# Reading a nanobody interface on a small bacterial protein

A histidine stands on a strand of this target, flanked by glycines, with a serine two residues before it. Its ring can stack, and it can also hydrogen-bond, so it offers a binder two kinds of contact. The target is UPF0235 protein EXQ93_01820 from an Alphaproteobacteria bacterium, and the binder is a nanobody. Everything told here, structures and outcomes alike, is a structural model's prediction: plausible, but not tested by experiment.

Target sequence: MPSGPCTATKDGVLIGFHLQPRASKPGPGPIATDSSGHGVLKARVPAPPTDGRANAALCEMIAKQLGVPKTQVRIERGETSRHKTVLVEGDLLGRCEAWLRDLAG
Starting design: QVQLQESGGGLVQPGGSLRLSCAASGSIRYTSHMGWYRQVPGKERELVATIDRTKQTYFADSARGRFTISRGNAKNTVYLQMNNLKPEDTAVYYCWSLLNSIGPLHTWGQGTQVTVSS

Folding the sequences together gives this model.
Amino acid sequence: MPSGPCTATKDGVLIGFHLQPRASKPGPGPIATDSSGHGVLKARVPAPPTDGRANAALCEMIAKQLGVPKTQVRIERGETSRHKTVLVEGDLLGRCEAWLRDLAG
Amino acid sequence: QVQLQESGGGLVQPGGSLRLSCAASGSIRYTSHMGWYRQVPGKERELVATIDRTKQTYFADSARGRFTISRGNAKNTVYLQMNNLKPEDTAVYYCWSLLNSIGPLHTWGQGTQVTVSS
Repeated sequence: MPSGPCTATKDGVLIGFHLQPRASKPGPGPIATDSSGHGVLKARVPAPPTDGRANAALCEMIAKQLGVPKTQVRIERGETSRHKTVLVEGDLLGRCEAWLRDLAG
Repeated sequence: QVQLQESGGGLVQPGGSLRLSCAASGSIRYTSHMGWYRQVPGKERELVATIDRTKQTYFADSARGRFTISRGNAKNTVYLQMNNLKPEDTAVYYCWSLLNSIGPLHTWGQGTQVTVSS
């Protein structure tokens, strides 16, 4: 009974992430669920989750994937945690869901 | 920890109305967003509506124009007013919240059944 990782709000789309830190091959995926059953996207990052470089890399990856300026992407929750929620500003739920379908195969 | 308890589900005829309530208890100052998802058996839970602490709202296309969402003043209760209900709205409705910081990112209620008879 999972939900997807994306939740639309007035300001934009919230996307749940679970970071896999210190990865040699950065990138998104797969889709998983958190302990509550809410969908999250795993993301491999080269730095520890407490490191601002990890946050910057994650936001840049999302911005490139969704075709938006990096300034529209920020960490909403979990700045120093491997469990992060990212806000992407704008009416982008459709693009986010399309991206997630592509990652699921 | 935050606990969510839904109420207000039931059986209604097409075109009718229901009001769902969700009471939050526990460490409630950590809730940033609340809302409602729904689930038809065999499918993923889908978003219906969200509301943040400043009472800004979002509605899925299927709900826009027919549903409203509100957040009680000092109470930690969220309401979903559902009007002009259709058989396609039949589902289990789950209250949902995004939590600030420690513990799980999200929490859910147990769900309340809404059935719109055809």

Both chains are numbered sequentially, not by an antibody scheme. The histidine is H38. In the starting model, the binder's H106 and W108 pack on it, while CDR1 and CDR2 lie along the target's T7 to T9 strand and CDR3 reaches R77. Each round alters the best design so far, and only a change that ranks higher is carried forward.

## CDR3 beside H38 and R77

Round 1: what does H106Y do in CDR3, where H106 packs on the target's H38 and its backbone hydrogen-bonds to S36?

Result: the variant ranks higher and becomes the best design so far. Y106 still packs on H38 and adds T85, through both packing and a hydrogen bond, though the backbone bond to S36 is gone. Tyrosine's larger ring and hydroxyl probably suit this mixed surface.

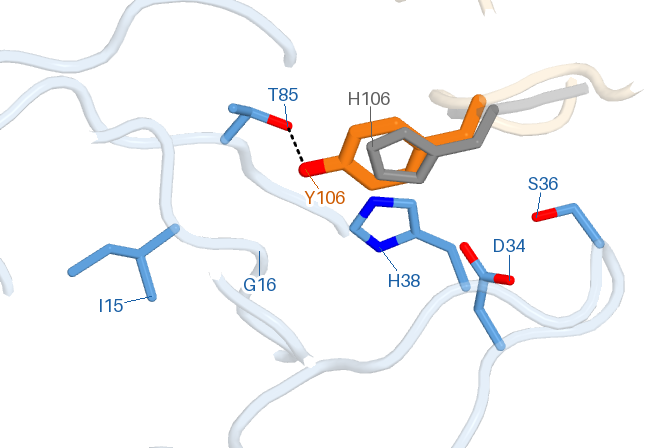
Close-up of H106Y, with the old side chain in gray, the new one in orange and target residues I15, G16, D34, S36, H38 and T85 in blue. The close-ups each come from a single predicted structure, whose polar contacts are dashed; some don't hold up in repeat predictions, and the text doesn't count them.

Round 2: what follows from L99G + I102V, two CDR3 substitutions, when L99 only grazes R77 and I102 has no steady contact?

Result: the pair is superior by the score and is kept. G99's backbone now hydrogen-bonds to R77, while V102 still touches nothing steadily. Y37 and R45 gain packing around S3 and T7, and L98 loses L14. Glycine's lack of a side chain may let the backbone come close to R77, but the pair was not separated.

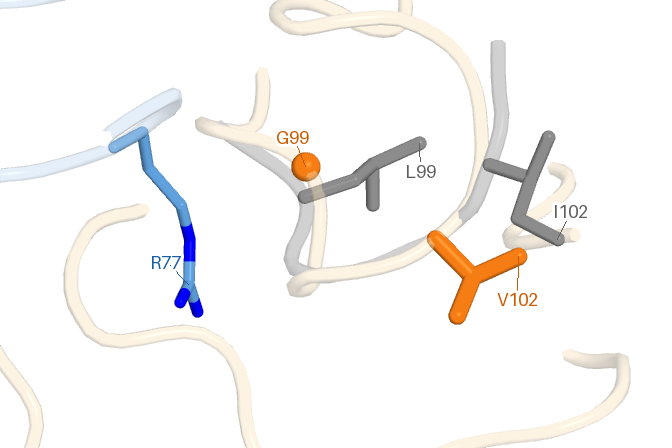
Close-up of L99G + I102V, with target residue R77 drawn.

## The T7 to T9 strand under CDR1 and CDR2

Round 3: how does H33F + G99E fare, changing a CDR1 residue that packs on T9 and L14 together with the glycine at R77?

Result: the variant ranks far lower, and the best design so far stands. The model finds no reliable placement for the binder, so neither new side chain has contacts to read. E99 carries a charge opposite to R77's, so simple attraction does not predict this result, and the two substitutions cannot be told apart.

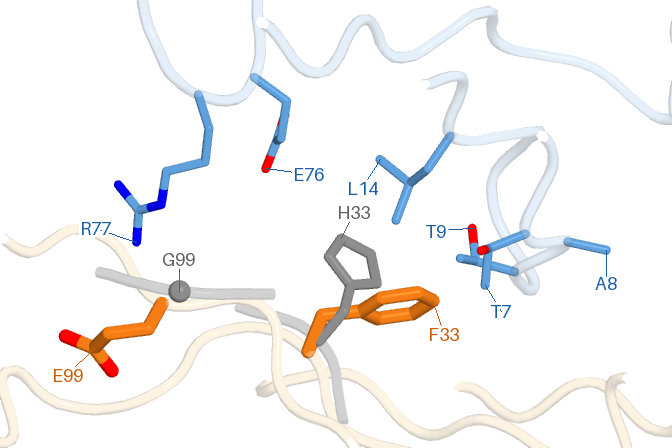
Close-up of H33F + G99E, laid onto the earlier design's pose, with target residues T7, A8, T9, L14, E76 and R77.

Round 4: can Y58N serve in CDR2, where Y58 packs on A8 and T9?

Result: the modelled interaction gets much weaker, and Y58 stays. No dependable pose emerges. Asparagine is smaller, polar and has no ring, so it probably cannot replace the packing that tyrosine gives this strand.

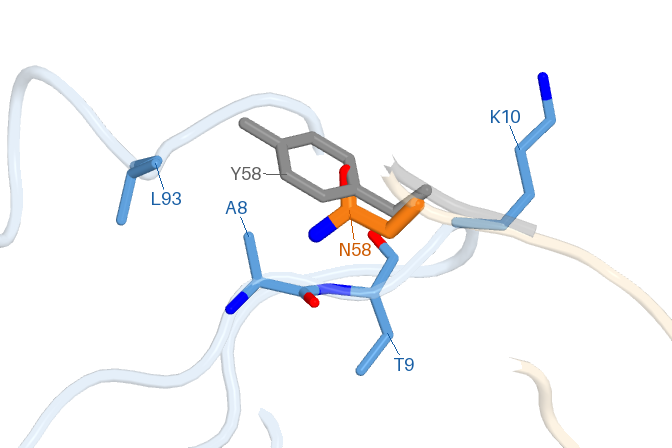
Close-up of Y58N, laid onto the earlier design's pose, with target residues A8, T9, K10 and L93.

Round 5: what does T50Y do, also in CDR2, where T50's side chain hydrogen-bonds to the backbone of A8?

Result: it is far inferior by the score, so T50 is retained. The model no longer places the complex with confidence. Tyrosine has a hydroxyl too, but it is much larger, and size is the likelier problem where a short side chain already meets the strand.

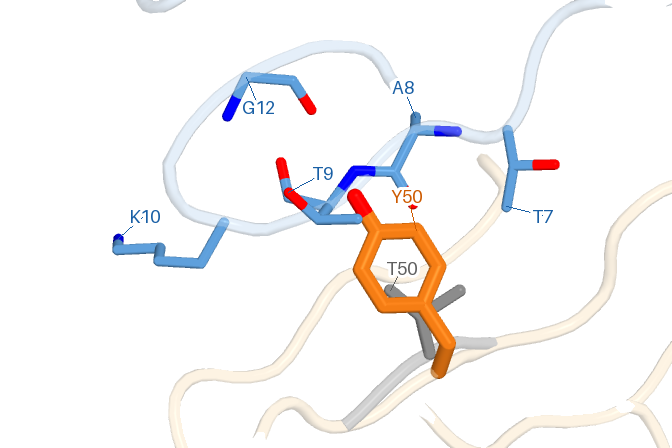
Close-up of T50Y, laid onto the earlier design's pose, with target residues T7, A8, T9, K10 and G12.

## CDR3 from H38 to the R77 and K84 side

Round 6: what happens with T57N + Y106F, when T57 lightly brushes K10 and Y106 packs on H38 and hydrogen-bonds to T85?

Result: the pair ranks far lower and is not kept. N57 touches K10 as lightly as before. F106 keeps H38 and adds G16, but the bond to T85 is lost. Y30's backbone gains a bond to R77, while Y37 and R45 lose S3 and Q39 loses its bond to the backbone of M1. The missing hydroxyl may matter, though T57N came along with it.

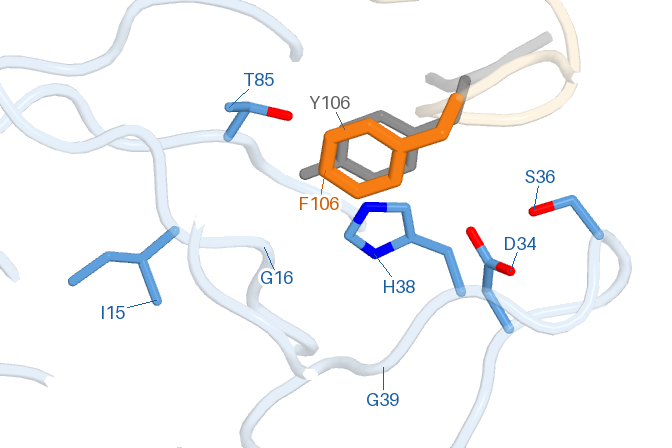
Close-up of Y106F, with target residues I15, G16, D34, S36, H38, G39 and T85.

Round 7: is there room for G99S, a small side chain where G99's backbone bonds to R77?

Result: the modelled interaction becomes much weaker, and G99 remains. S99 has no steady target contact, and the hydrogen bonds from W96 to H38 and from W108's side chain to S36 disappear as well. Even a small added side chain seems poorly tolerated here.

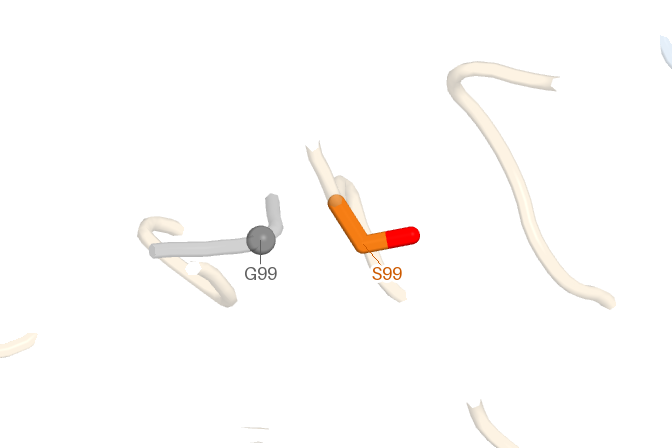
Close-up of G99S, where no target residue is close enough to be drawn.

Round 8: how does L98Q + S101G compare, given that L98 packs on R77 and T85 and S101 hardly meets R77?

Result: the variant is inferior by the score, by a clear but not extreme margin, and the best design so far is unchanged. Q98 bonds to E76 and still packs on R77, but loses T85. G101 differs little from S101. L105 and Y106 gain contacts with G16, while Y37 loses T7, Q39 loses M1 and R45 loses S3. Perhaps the new polar contact does not repay the lost packing; the pair leaves this open.

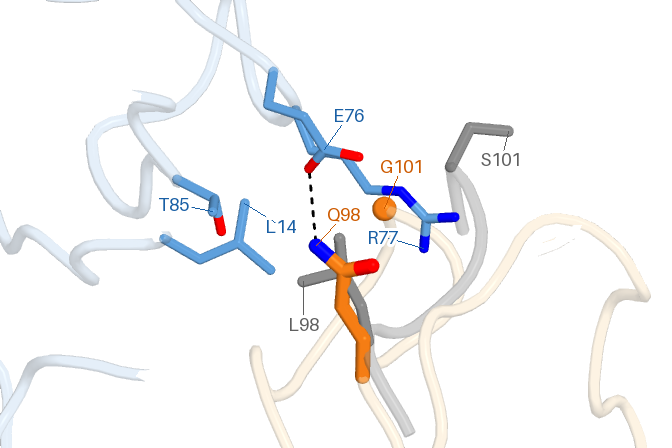
Close-up of L98Q + S101G, with target residues L14, E76, R77 and T85.

Round 9: can L105N work where L105 packs on R77, H83 and K84?

Result: it ranks far lower, so L105 is kept. N105 makes no steady contact. Elsewhere, Y37 loses T7, Q56 loses its bond to D11 and W96 loses its bond to H38. A short polar side chain probably cannot supply leucine's greasy packing against these larger side chains.

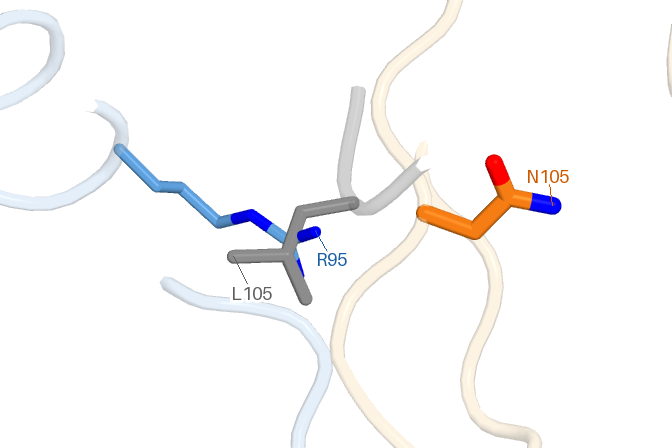
Close-up of L105N, with the old binder laid onto the new pose and target residue R95 drawn.

Round 10: does L105V, still greasy but smaller, fill the same place?

Result: the prediction is again much weaker, and L105 stays. The binder has no trustworthy pose, so there are no new contacts to compare. Valine's shorter side chain may reach too little of R77, H83 and K84.

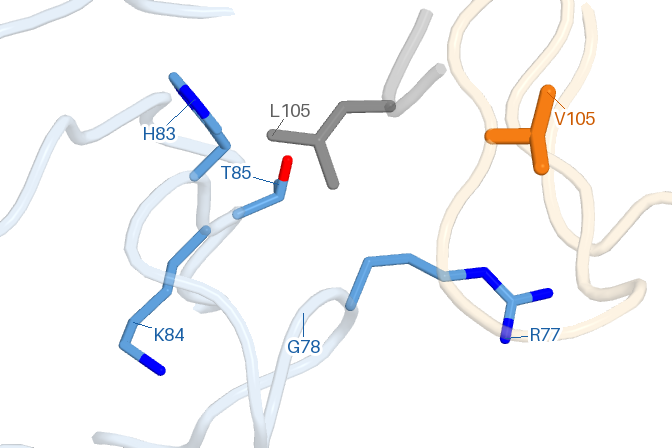
Close-up of L105V, laid onto the earlier design's pose, with target residues R77, G78, H83, K84 and T85.

## CDR2 and CDR3 changed together

Round 11: what comes of T50Y + N100M, which pairs the large CDR2 side chain with a change at N100, a CDR3 residue that just touches R77?

Result: the pair is far inferior by the score and is dropped. The model cannot settle the complex. T50Y had the same fate alone, so bulk at position 50 may be enough to explain it; the effect of N100M stays unknown.

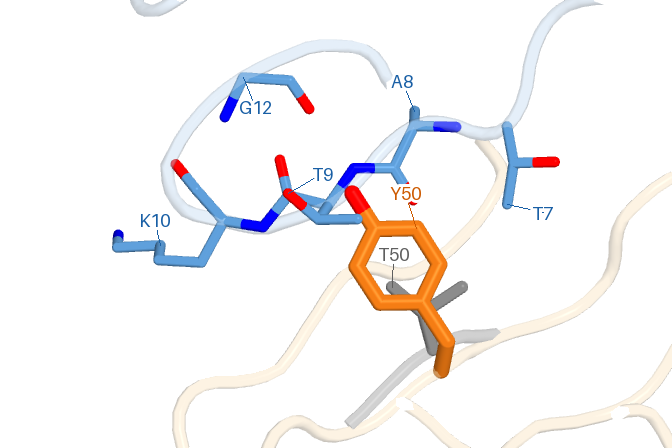
Close-up of T50Y, laid onto the earlier design's pose, with target residues T7, A8, T9, K10 and G12.

Round 12: how does Q56H + L105R rank, when Q56 packs on K10 and bonds to D11, and L105 sits by R77, H83 and K84?

Result: it ranks far lower, and both original residues stay. Neither new side chain has a credible position. R105 would bring positive charge toward R77 and K84, a likely source of repulsion, but Q56H may contribute too.

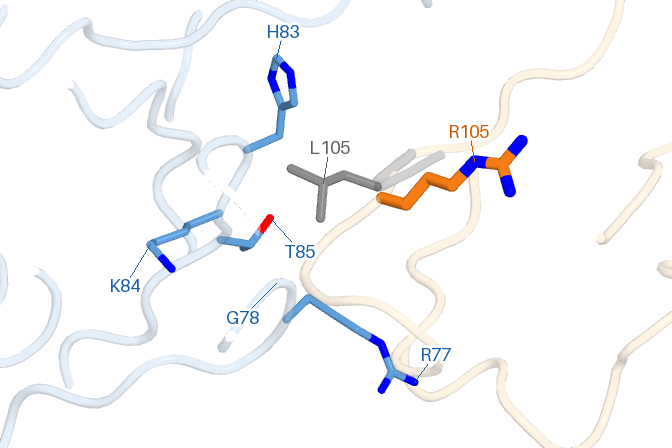
Close-up of L105R, laid onto the earlier design's pose, with target residues R77, G78, H83, K84 and T85.

Round 13: what does Y58F + Y106V do, trimming a hydroxyl in CDR2 and removing a ring beside H38?

Result: the modelled interaction gets much weaker, and both tyrosines are retained. No stable arrangement is predicted. V106 has neither the ring nor the hydroxyl that meet H38 and T85, which may be the greater loss, but the pair does not prove it.

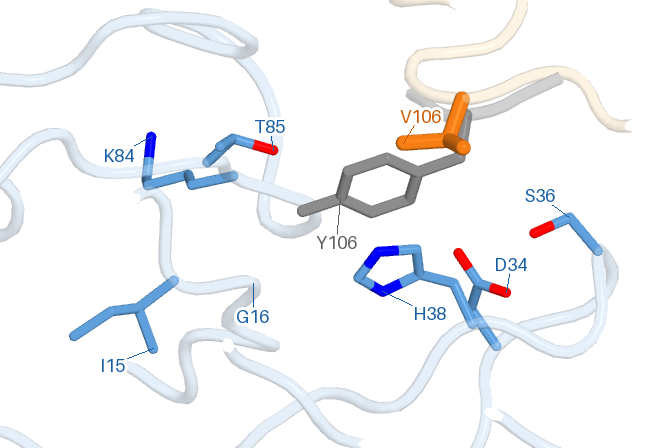
Close-up of Y106V, laid onto the earlier design's pose, with target residues I15, G16, D34, S36, H38, K84 and T85.

Round 14: can S32R + T50H improve on S32, which bonds to E76 from CDR1, and T50, which bonds to the backbone of A8?

Result: the variant is far inferior by the score and is set aside. Its pose is too uncertain to read. Arginine's charge is opposite to E76's, so charge there gives no ready explanation; histidine's extra size at position 50 is a possible one.

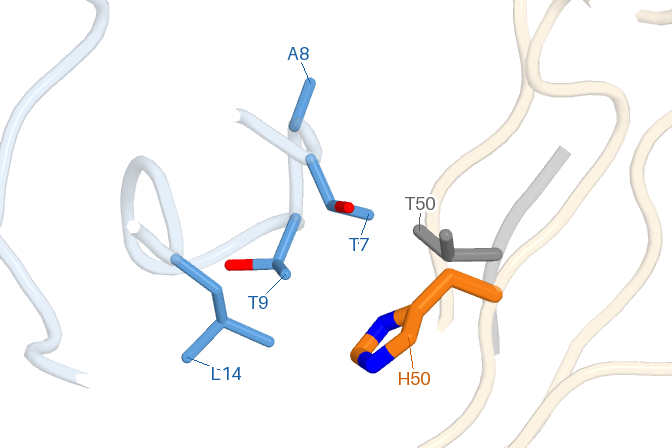
Close-up of T50H, with target residues T7, A8, T9 and L14.

Round 15: does Y106Q, polar but without a ring, suit the place between H38 and T85?

Result: it ranks far lower, and Y106 remains. The binder's position is no longer predicted with confidence. Glutamine can hydrogen-bond, so the missing aromatic ring is the likelier reason.

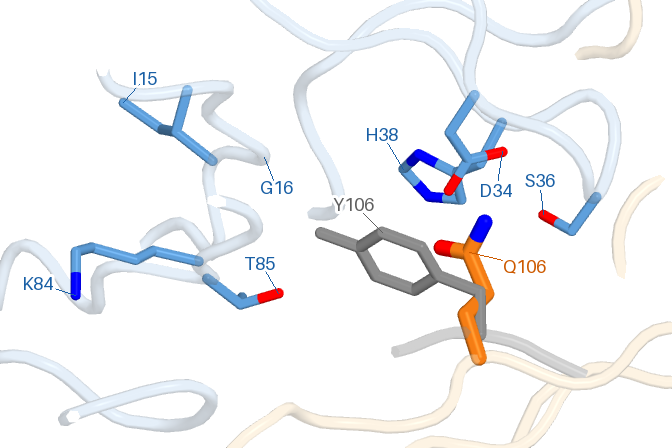
Close-up of Y106Q, laid onto the earlier design's pose, with target residues I15, G16, D34, S36, H38, K84 and T85.

Round 16: what does Q56Y bring to the CDR2 position that meets K10 and D11?

Result: the modelled interaction is much weaker, so Q56 is kept. The model offers no firm pose. Tyrosine is bulkier and loses glutamine's amide, which may cost the paired contacts with K10 and D11.

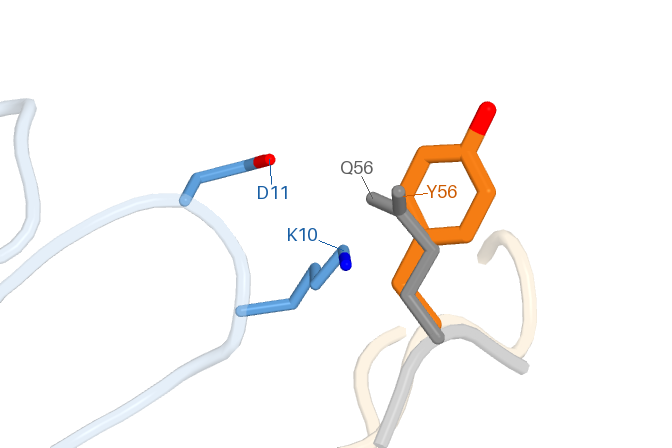
Close-up of Q56Y, with target residues K10 and D11.

Round 17: how does Y58S + G99Q fare, shrinking the side chain on A8 and T9 while adding one at R77?

Result: the pair ranks far lower and is not carried forward. Once more the complex has no settled pose. Losing the ring at 58 and adding bulk at 99 are both plausible causes, and this round cannot divide them.

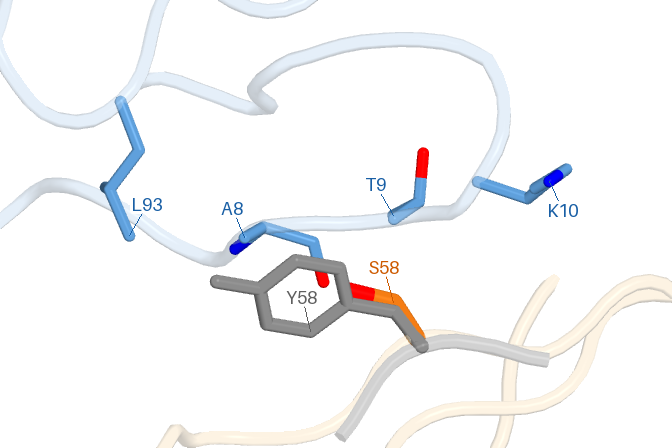
Close-up of Y58S, laid onto the earlier design's pose, with target residues A8, T9, K10 and L93.

## The whole interface

The overall best is the starting design with H106Y + L99G + I102V. It ranks far higher than the start, though its predicted interface is only moderately confident.

Final design: QVQLQESGGGLVQPGGSLRLSCAASGSIRYTSHMGWYRQVPGKERELVATIDRTKQTYFADSARGRFTISRGNAKNTVYLQMNNLKPEDTAVYYCWSLGNSVGPLYTWGQGTQVTVSS

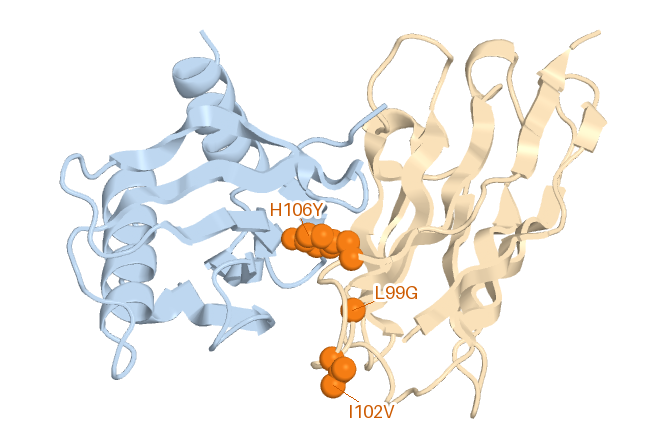
The whole final complex, with the target in pale blue, the binder in pale orange and the side chains that differ from the start as orange spheres.

## What this target wants from a binder

The predictions favor tyrosine at 106, where a ring meets H38 and a hydroxyl reaches T85. Glutamine fails alone, while phenylalanine and valine fail only in pairs, so the ring has firmer support than the hydroxyl. At 99 they favor glycine, whose backbone meets R77: serine fails alone, and glutamate and glutamine fail in company.

At 105, leucine's greasy bulk suits R77, H83 and K84. Avoid asparagine and valine there, and probably added positive charge. Along the strand, keep threonine at 50 rather than a larger side chain, and tyrosine at 58, where asparagine fails alone. Glutamine at 56 suits K10 and D11 better than tyrosine.

Other advice is weaker. Leucine at 98 and histidine at 33 look worth keeping, but they were changed only alongside other residues. The I102V substitution belongs to the best design, yet its own share of the gain is unknown.